The target was a bacterial PASTA domain-containing protein.

Target sequence: MKVTVNKTEIEIFQGATVGDAIRAYYSFHGQRVPSPLPEAEDAYGNRVAHDGALTEGSRLTVNVSFPD

Starting nanobody (VHH), numbered sequentially along the chain: EVQLLESGGGLVQPGGSLRLSCAASGFTSRRDEPSWVRQAPGKGPEWVSGINPRGGFTYYADSVQGRFTISRDNSKNTLYLQMNSLRAEDTAVYYCARFRIVPEGEEDDGSGSASRGQGTLVTVSS

Predicted starting complex, target first:
Amino acid sequence: MKVTVNKTEIEIFQGATVGDAIRAYYSFHGQRVPSPLPEAEDAYGNRVAHDGALTEGSRLTVNVSFPD
Amino acid sequence: EVQLLESGGGLVQPGGSLRLSCAASGFTSRRDEPSWVRQAPGKGPEWVSGINPRGGFTYYADSVQGRFTISRDNSKNTLYLQMNSLRAEDTAVYYCARFRIVPEGEEDDGSGSASRGQGTLVTVSS
């Protein structure tokens, strides 16, 4: 299943949640995963729950900034 | 095609320890994050732990932080999960999996993508 976080494409296991995608995004950027996770928005700007299910092509935006 | 073979599951008492292994032939790309995922009866899959593909940092779900340790032996192409202080809620089928990260503007052929093995059952019960 392919999803996107801040334009980074992540191929993730079937049944993954919003929180799983955010965590993978942090890991890719070499950052510690925060607790609690940052808020995420869908492609329409609606806040989405961290335990919300992902579907093929889900696009998420999280308000974080990393070097690089 | 990458093959993932989990082993080491079994029955253990609460507070016990168990080490899982995953033989991961061809599991070598720095875009692939070696990970453990579990699925408890009647629940969806839950990510447990992973190794950052760029820097080798390990990270864990809050529910297992401080009790589980992920590690990798590159000479054997094997991923491990050391589970200590086990609890009944840790009962699940444990899968090794890999996440594939494709940076913006790069291509992924899709082969060997985020797949998992058949799993190994861990039962924590007194």

Every structure and effect described here was predicted by computation, and none was measured.

## Variant 1: S113K

The mutation S113K, in the binder's CDR3 loop, was predicted to be neutral. Ser113 had no steady contact with the target, and the longer lysine only grazed target Glu11. Opposite charges can attract, but so slight an encounter apparently added little. The starting design remained the parent sequence.

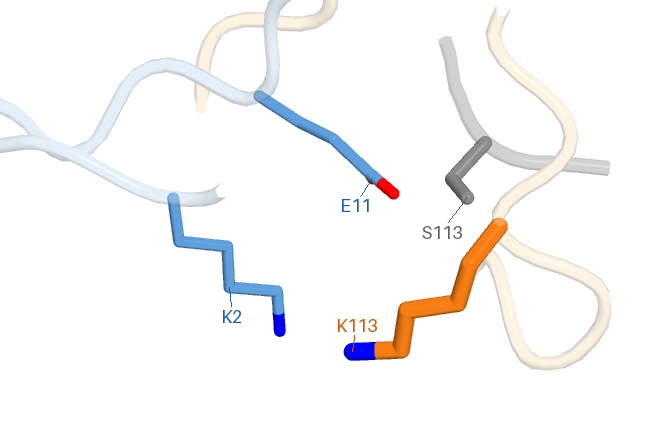
S113K near target Lys2 and Glu11, with the old side chain in gray, the new one in orange and target residues in blue. Only one of the repeated predictions is pictured each time, with dashes for its possible hydrogen bonds; the discussion ignores those that don't recur across predictions.

## Variant 2: R54K + R100K

R54K in CDR2 and R100K in CDR3 together scored level with the parent sequence, which was kept. Binder Arg54 had lain against target Phe28 and hydrogen-bonded to its backbone, whereas Lys54 hardly reached it. Position 100 kept its bond to target Glu11, which ran between the two backbones and did not require arginine. New contacts, from binder Asn52 to target Ser27 and binder Phe57 to target Arg32, may have offset the loss.

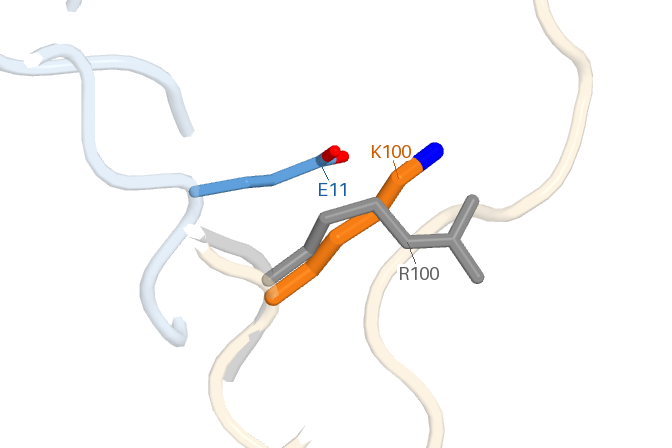
R100K beside target Glu11.

## Variant 3: N52F + F99Q

Combining N52F in CDR2 with F99Q in CDR3 left the prediction about the same, and neither was carried forward. Binder Phe52 traded a hydrogen bond to the backbone of target Ser27 for packing against Ser27, Gly30, Gln31 and Arg32. Binder Gln99 still met target Ile12 but exchanged Phe13 and Ala24 for Phe28, against which binder Arg54 no longer rested. The gains and losses may have cancelled.

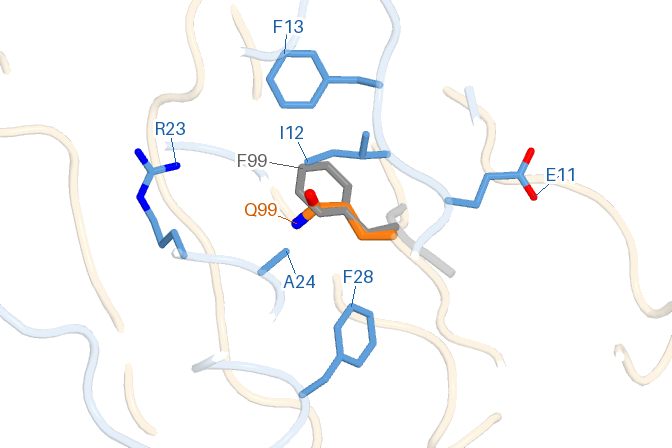
F99Q among target Ile12, Phe13, Ala24 and Phe28.

## Variant 4: Y59K + F99Y

The variant with Y59K in CDR2 and F99Y in CDR3 came out far behind in the prediction. In the parent sequence, Tyr59 lay against target Ser27 and Val33, and Phe99 against target Ile12, Phe13 and Ala24. The variant could not be placed reliably on the target, so its contacts were unknown. Both mutations added polarity at partly hydrophobic sites, and either could have been responsible.

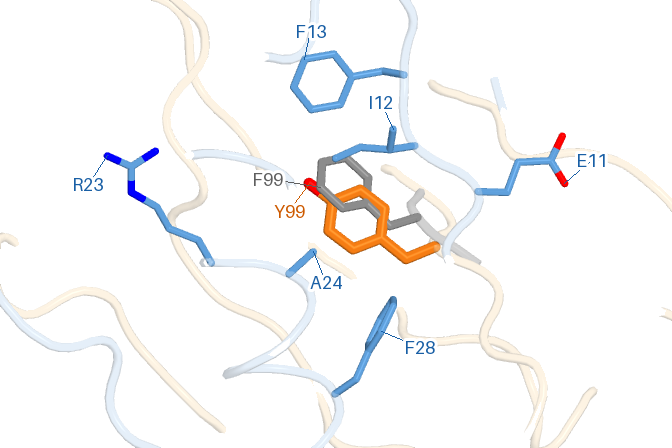
F99Y with target Ile12, Phe13, Ala24 and their neighbours.

## Variant 5: Y59K + E104D

Paired with E104D in CDR3, Y59K scored far below the parent sequence. No dependable binding arrangement emerged. Aspartate kept the charge of binder Glu104, which had touched target Lys7, but shortened its reach. Because this variant and the previous one shared Y59K, the likelier cause was replacing an aromatic ring with a positive charge near target Arg23 and Arg32, although Y59K was never tested alone.

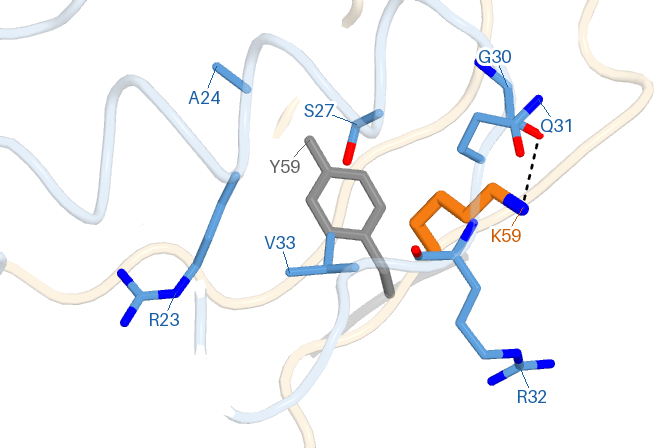
Y59K with target Arg23, Ser27, Arg32 and Val33.

## Variant 6: E33I + G110S

E33I in CDR1, together with G110S in CDR3, was predicted to boost binding. Binder Glu33 had hydrogen-bonded to target Ser27, whereas Ile33 rested on target Phe28. Target Ala24 also changed partners, from binder Phe99 to the framework residue Trp47.

Position 110 had no steady target contact before or after. A hydrophobic partner for the Phe28 ring was therefore the more plausible source of the gain, though the two mutations were not separated. Both entered the parent sequence.

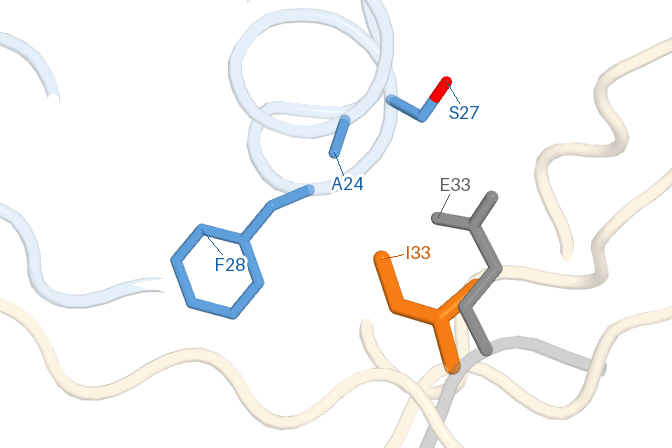
E33I beside target Ala24, Ser27 and Phe28.

## Variant 7: I33P + N52L

The combination of I33P and N52L was far inferior by the score and was dropped. In the parent sequence, Ile33 touched target Phe28, and Asn52 hydrogen-bonded to the target backbone at Ser27 and Phe28. A leucine side chain cannot make those bonds, and proline may have distorted CDR1. With no trustworthy model of the complex, neither explanation could be checked.

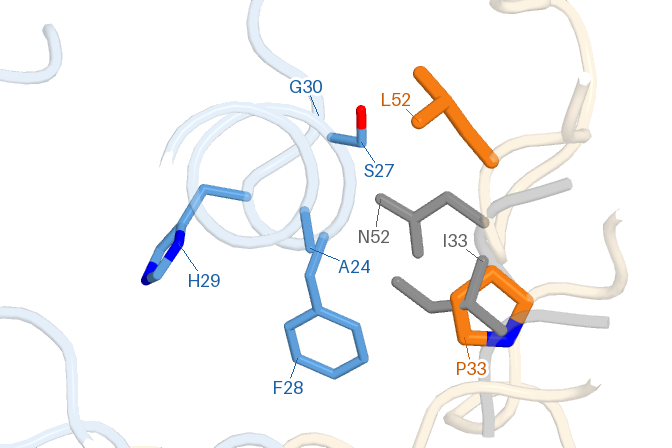
I33P and N52L near target Ala24, Ser27, Phe28 and Gly30.

## Variant 8: I101A + V102K

Two adjacent CDR3 mutations, I101A + V102K, came out ahead in the prediction and were carried forward. Binder Ile101 had touched target Ile10 and Phe28, and the smaller alanine kept only Phe28. Binder Lys102 preserved valine's backbone hydrogen bond with target Glu9, while its side chain lay along that glutamate and formed a salt bridge with it.

Elsewhere, binder Ile33 reached target Ala24, binder Tyr59 hydrogen-bonded to target Arg23, and binder Glu104 paired its backbone with that of target Lys7. A positive charge suited this acidic target strand, and alanine may have let the loop settle, but the benefit could be assigned only to the pair.

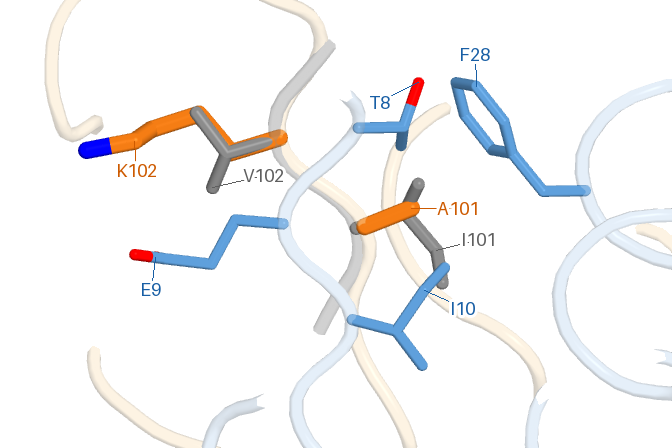
I101A and V102K with target Thr8, Glu9, Ile10 and Phe28.

## Variant 9: F57K + Y59R

F57K + Y59R, both in CDR2, was predicted to be strongly deleterious. Binder Phe57 had covered target Gly30, Gln31 and Arg32, but Lys57 found no lasting partner. Binder Arg59 left tyrosine's site at target Arg23 and Val33 for Gly30 and Gln31, bonding to the Gly30 backbone.

Binder Trp47 also lost target Phe13 and Ala24, and binder Ile33 lost Ala24. New salt bridges, from binder Glu104 to target Arg59 and binder Asp108 to target Lys2, did not compensate. This arginine-bearing part of the target seemed to prefer aromatic rings to more positive charge.

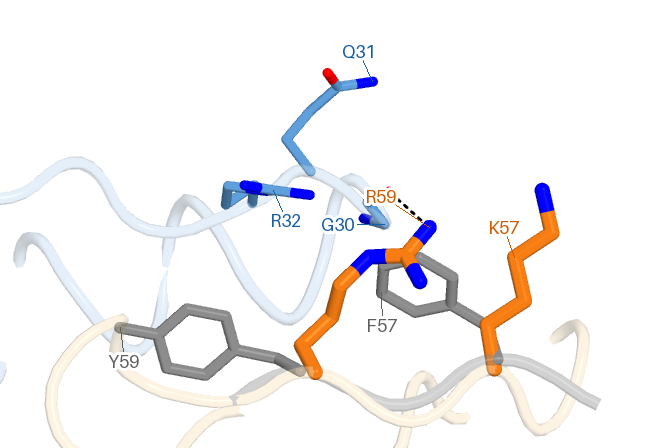
F57K and Y59R near target Gly30, Gln31 and Arg32, with the old binder laid onto the new pose.

## Variant 10: I33L

On its own, I33L in CDR1 scored above the parent sequence and was adopted. Ile33 had touched target Ala24 and Phe28, while leucine touched only Phe28. Around it, binder Phe99, Arg100 and Ala101 gained contacts with target Phe28, Glu11 and Ile10, respectively. Binder Pro103 left Phe28, and binder Tyr59 lost its hydrogen bond to target Arg23. Leucine branches farther from the backbone than isoleucine, and that shape may have allowed CDR3 to fit better alongside it.

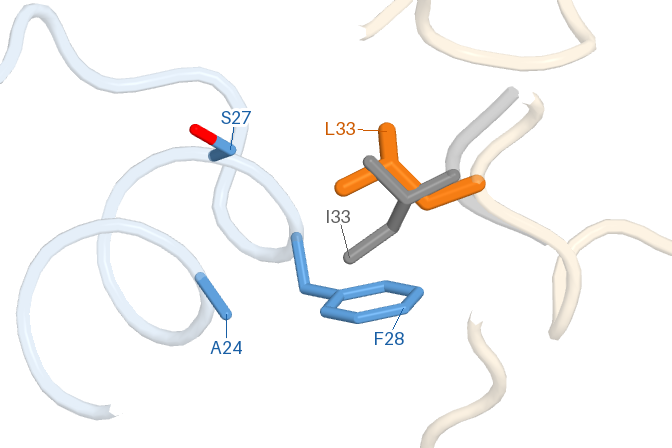
I33L next to target Ala24, Ser27 and Phe28.

## Variant 11: R31H

The CDR1 mutation R31H was predicted to diminish binding. Binder Arg31 had only brushed target Phe28, and histidine made no steady contact, so the direct change explained little. The cost may have been indirect: binder Phe99 and Arg100 lost their packing against target Phe28 and Glu11, and binder Glu104 came against the like-charged target Glu9.

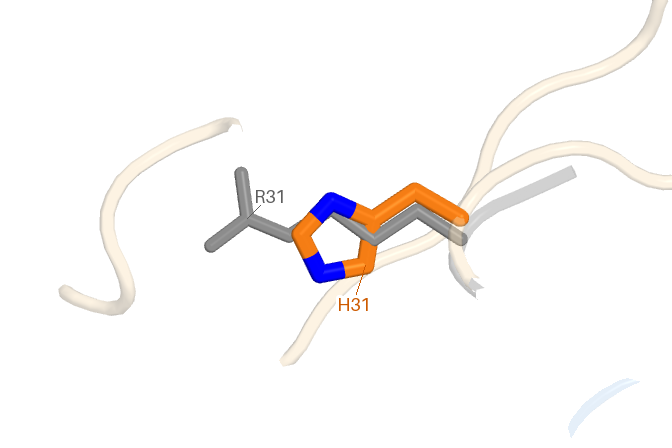
R31H, with no target residue close enough to be drawn.

## Variant 12: R100D

R100D in CDR3 fell far behind in the prediction. Binder Asp100 retained the backbone hydrogen bond with target Glu11 but lost arginine's packing against it, while binder Leu33 picked up target Ser27. Lysine had been tolerated here in variant 2, which suggested that charge mattered: aspartate put a negative group beside a strand already carrying Glu9 and Glu11.

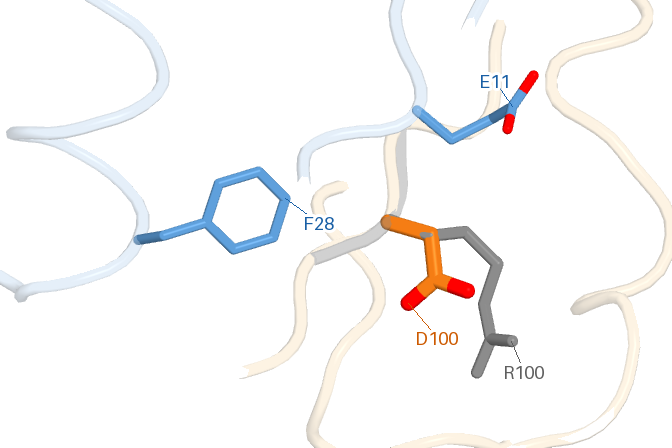
R100D with target Glu11 and Phe28.

## Variant 13: F99L

The CDR3 variant F99L was superior by the score and became the parent sequence. Binder Phe99 had contacted target Ile12, Phe13 and Phe28, and leucine kept Ile12 and Phe28. No new contact accounted for the gain. Possibly a smaller, more flexible hydrophobic side chain sat more comfortably between the target's strand and helix.

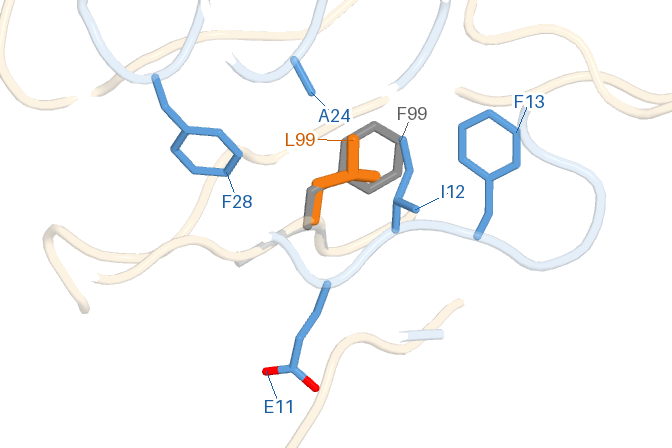
F99L among target Ile12, Phe13 and Phe28.

## Variant 14: E104V

With E104V in CDR3, the binder scored below the parent sequence. Valine maintained the backbone hydrogen bond and packing with target Lys7 and added contact with Thr8. It could not, however, replace the salt bridge from Glu104 to target Arg59, which was probably worth more than the extra packing.

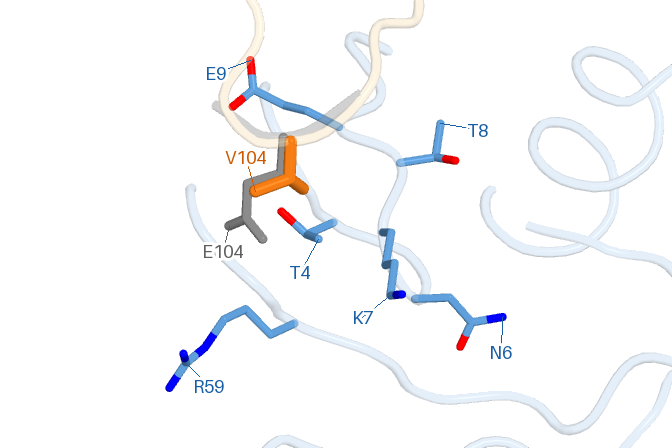
E104V near target Lys7, Thr8 and Arg59.

## Variant 15: F57R + A114I

F57R in CDR2 plus A114I in CDR3 was predicted to be deleterious. Binder Phe57 had spread across target Ser27, Gly30, Gln31 and Arg32. Arginine bonded to the Gly30 backbone and touched Gln31, but brought its positive charge close to Arg32. Meanwhile, binder Ile114 lost the backbone hydrogen bond and packing that alanine had made with target Glu11. Either change could have explained the decline.

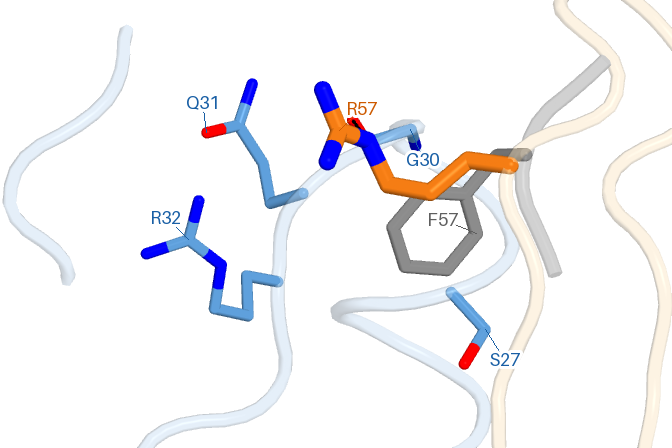
F57R beside target Ser27, Gly30, Gln31 and Arg32.

## Variant 16: Y59F

Y59F, which removed only a hydroxyl from CDR2, was inferior by the score. The ring still lay against target Arg23 and Val33, and Tyr59 had no hydrogen bond to the target in this parent sequence, so local contacts did not explain the result. Binder Leu99 lost target Phe28, and binder Glu104 lost its salt bridge to target Arg59, suggesting a wider shift in fit.

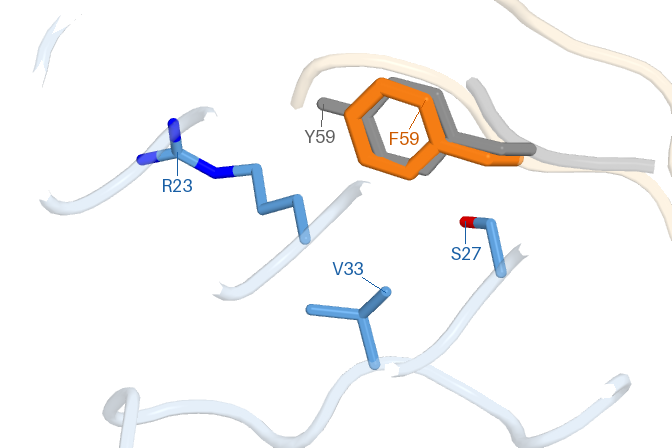
Y59F with target Arg23, Ser27 and Val33.

## Variant 17: N52Q

N52Q in CDR2 came out about even in the prediction and was not adopted. Binder Asn52 had hydrogen-bonded to the backbone of target Ser27, and glutamine reached the Phe28 backbone as well. The cost of ordering a longer side chain may have balanced the added bond.

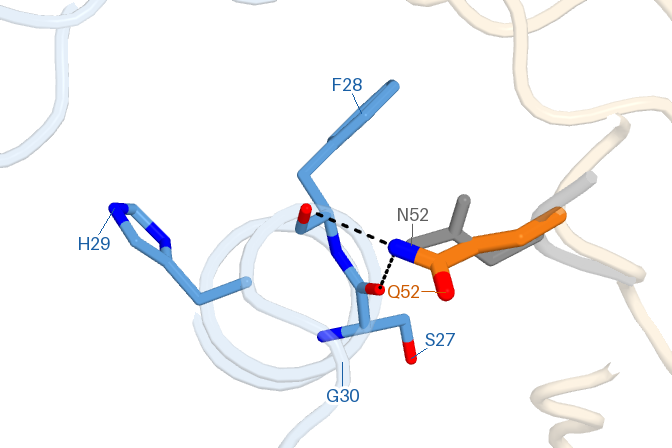
N52Q near target Ser27, Phe28, His29 and Gly30.

## The final design and the target's preferences

Variant 13 was the best overall and scored far above the starting design, from which it differed by E33L + F99L + I101A + V102K + G110S. Its interface was modelled with confidence.

Final sequence: EVQLLESGGGLVQPGGSLRLSCAASGFTSRRDLPSWVRQAPGKGPEWVSGINPRGGFTYYADSVQGRFTISRDNSKNTLYLQMNSLRAEDTAVYYCARLRAKPEGEEDDSSGSASRGQGTLVTVSS

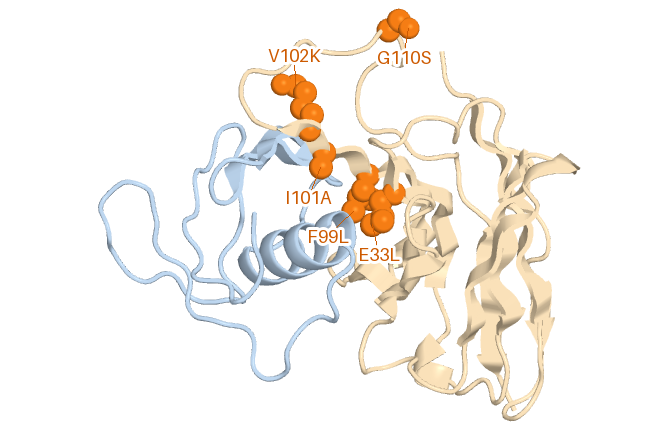
The final complex, with the target in pale blue, the binder in pale orange and side chains that differ from the start as orange spheres.

The predictions favored small or medium hydrophobic side chains around target Phe28, supplied by binder Leu33, Leu99 and Ala101. Beside them, framework Val37, Pro45 and Trp47 covered target Phe13. Along the target strand from Lys7 to Glu11, they favored backbone pairing through binder positions 100, 102 and 104, with complementary charges: positive at 100 and 102 for target Glu11 and Glu9, and glutamate at 104 for target Arg59.

In CDR2, the favored residues were the aromatic Phe57 and Tyr59, while positions 52 and 54 tolerated some change. The predictions argued against aspartate at binder position 100, valine at 104, histidine at 31 and removal of the Tyr59 hydroxyl. On the evidence of paired mutations only, they also disfavored I33P with N52L, extra bulk at 114, and positive charge at 57 or 59.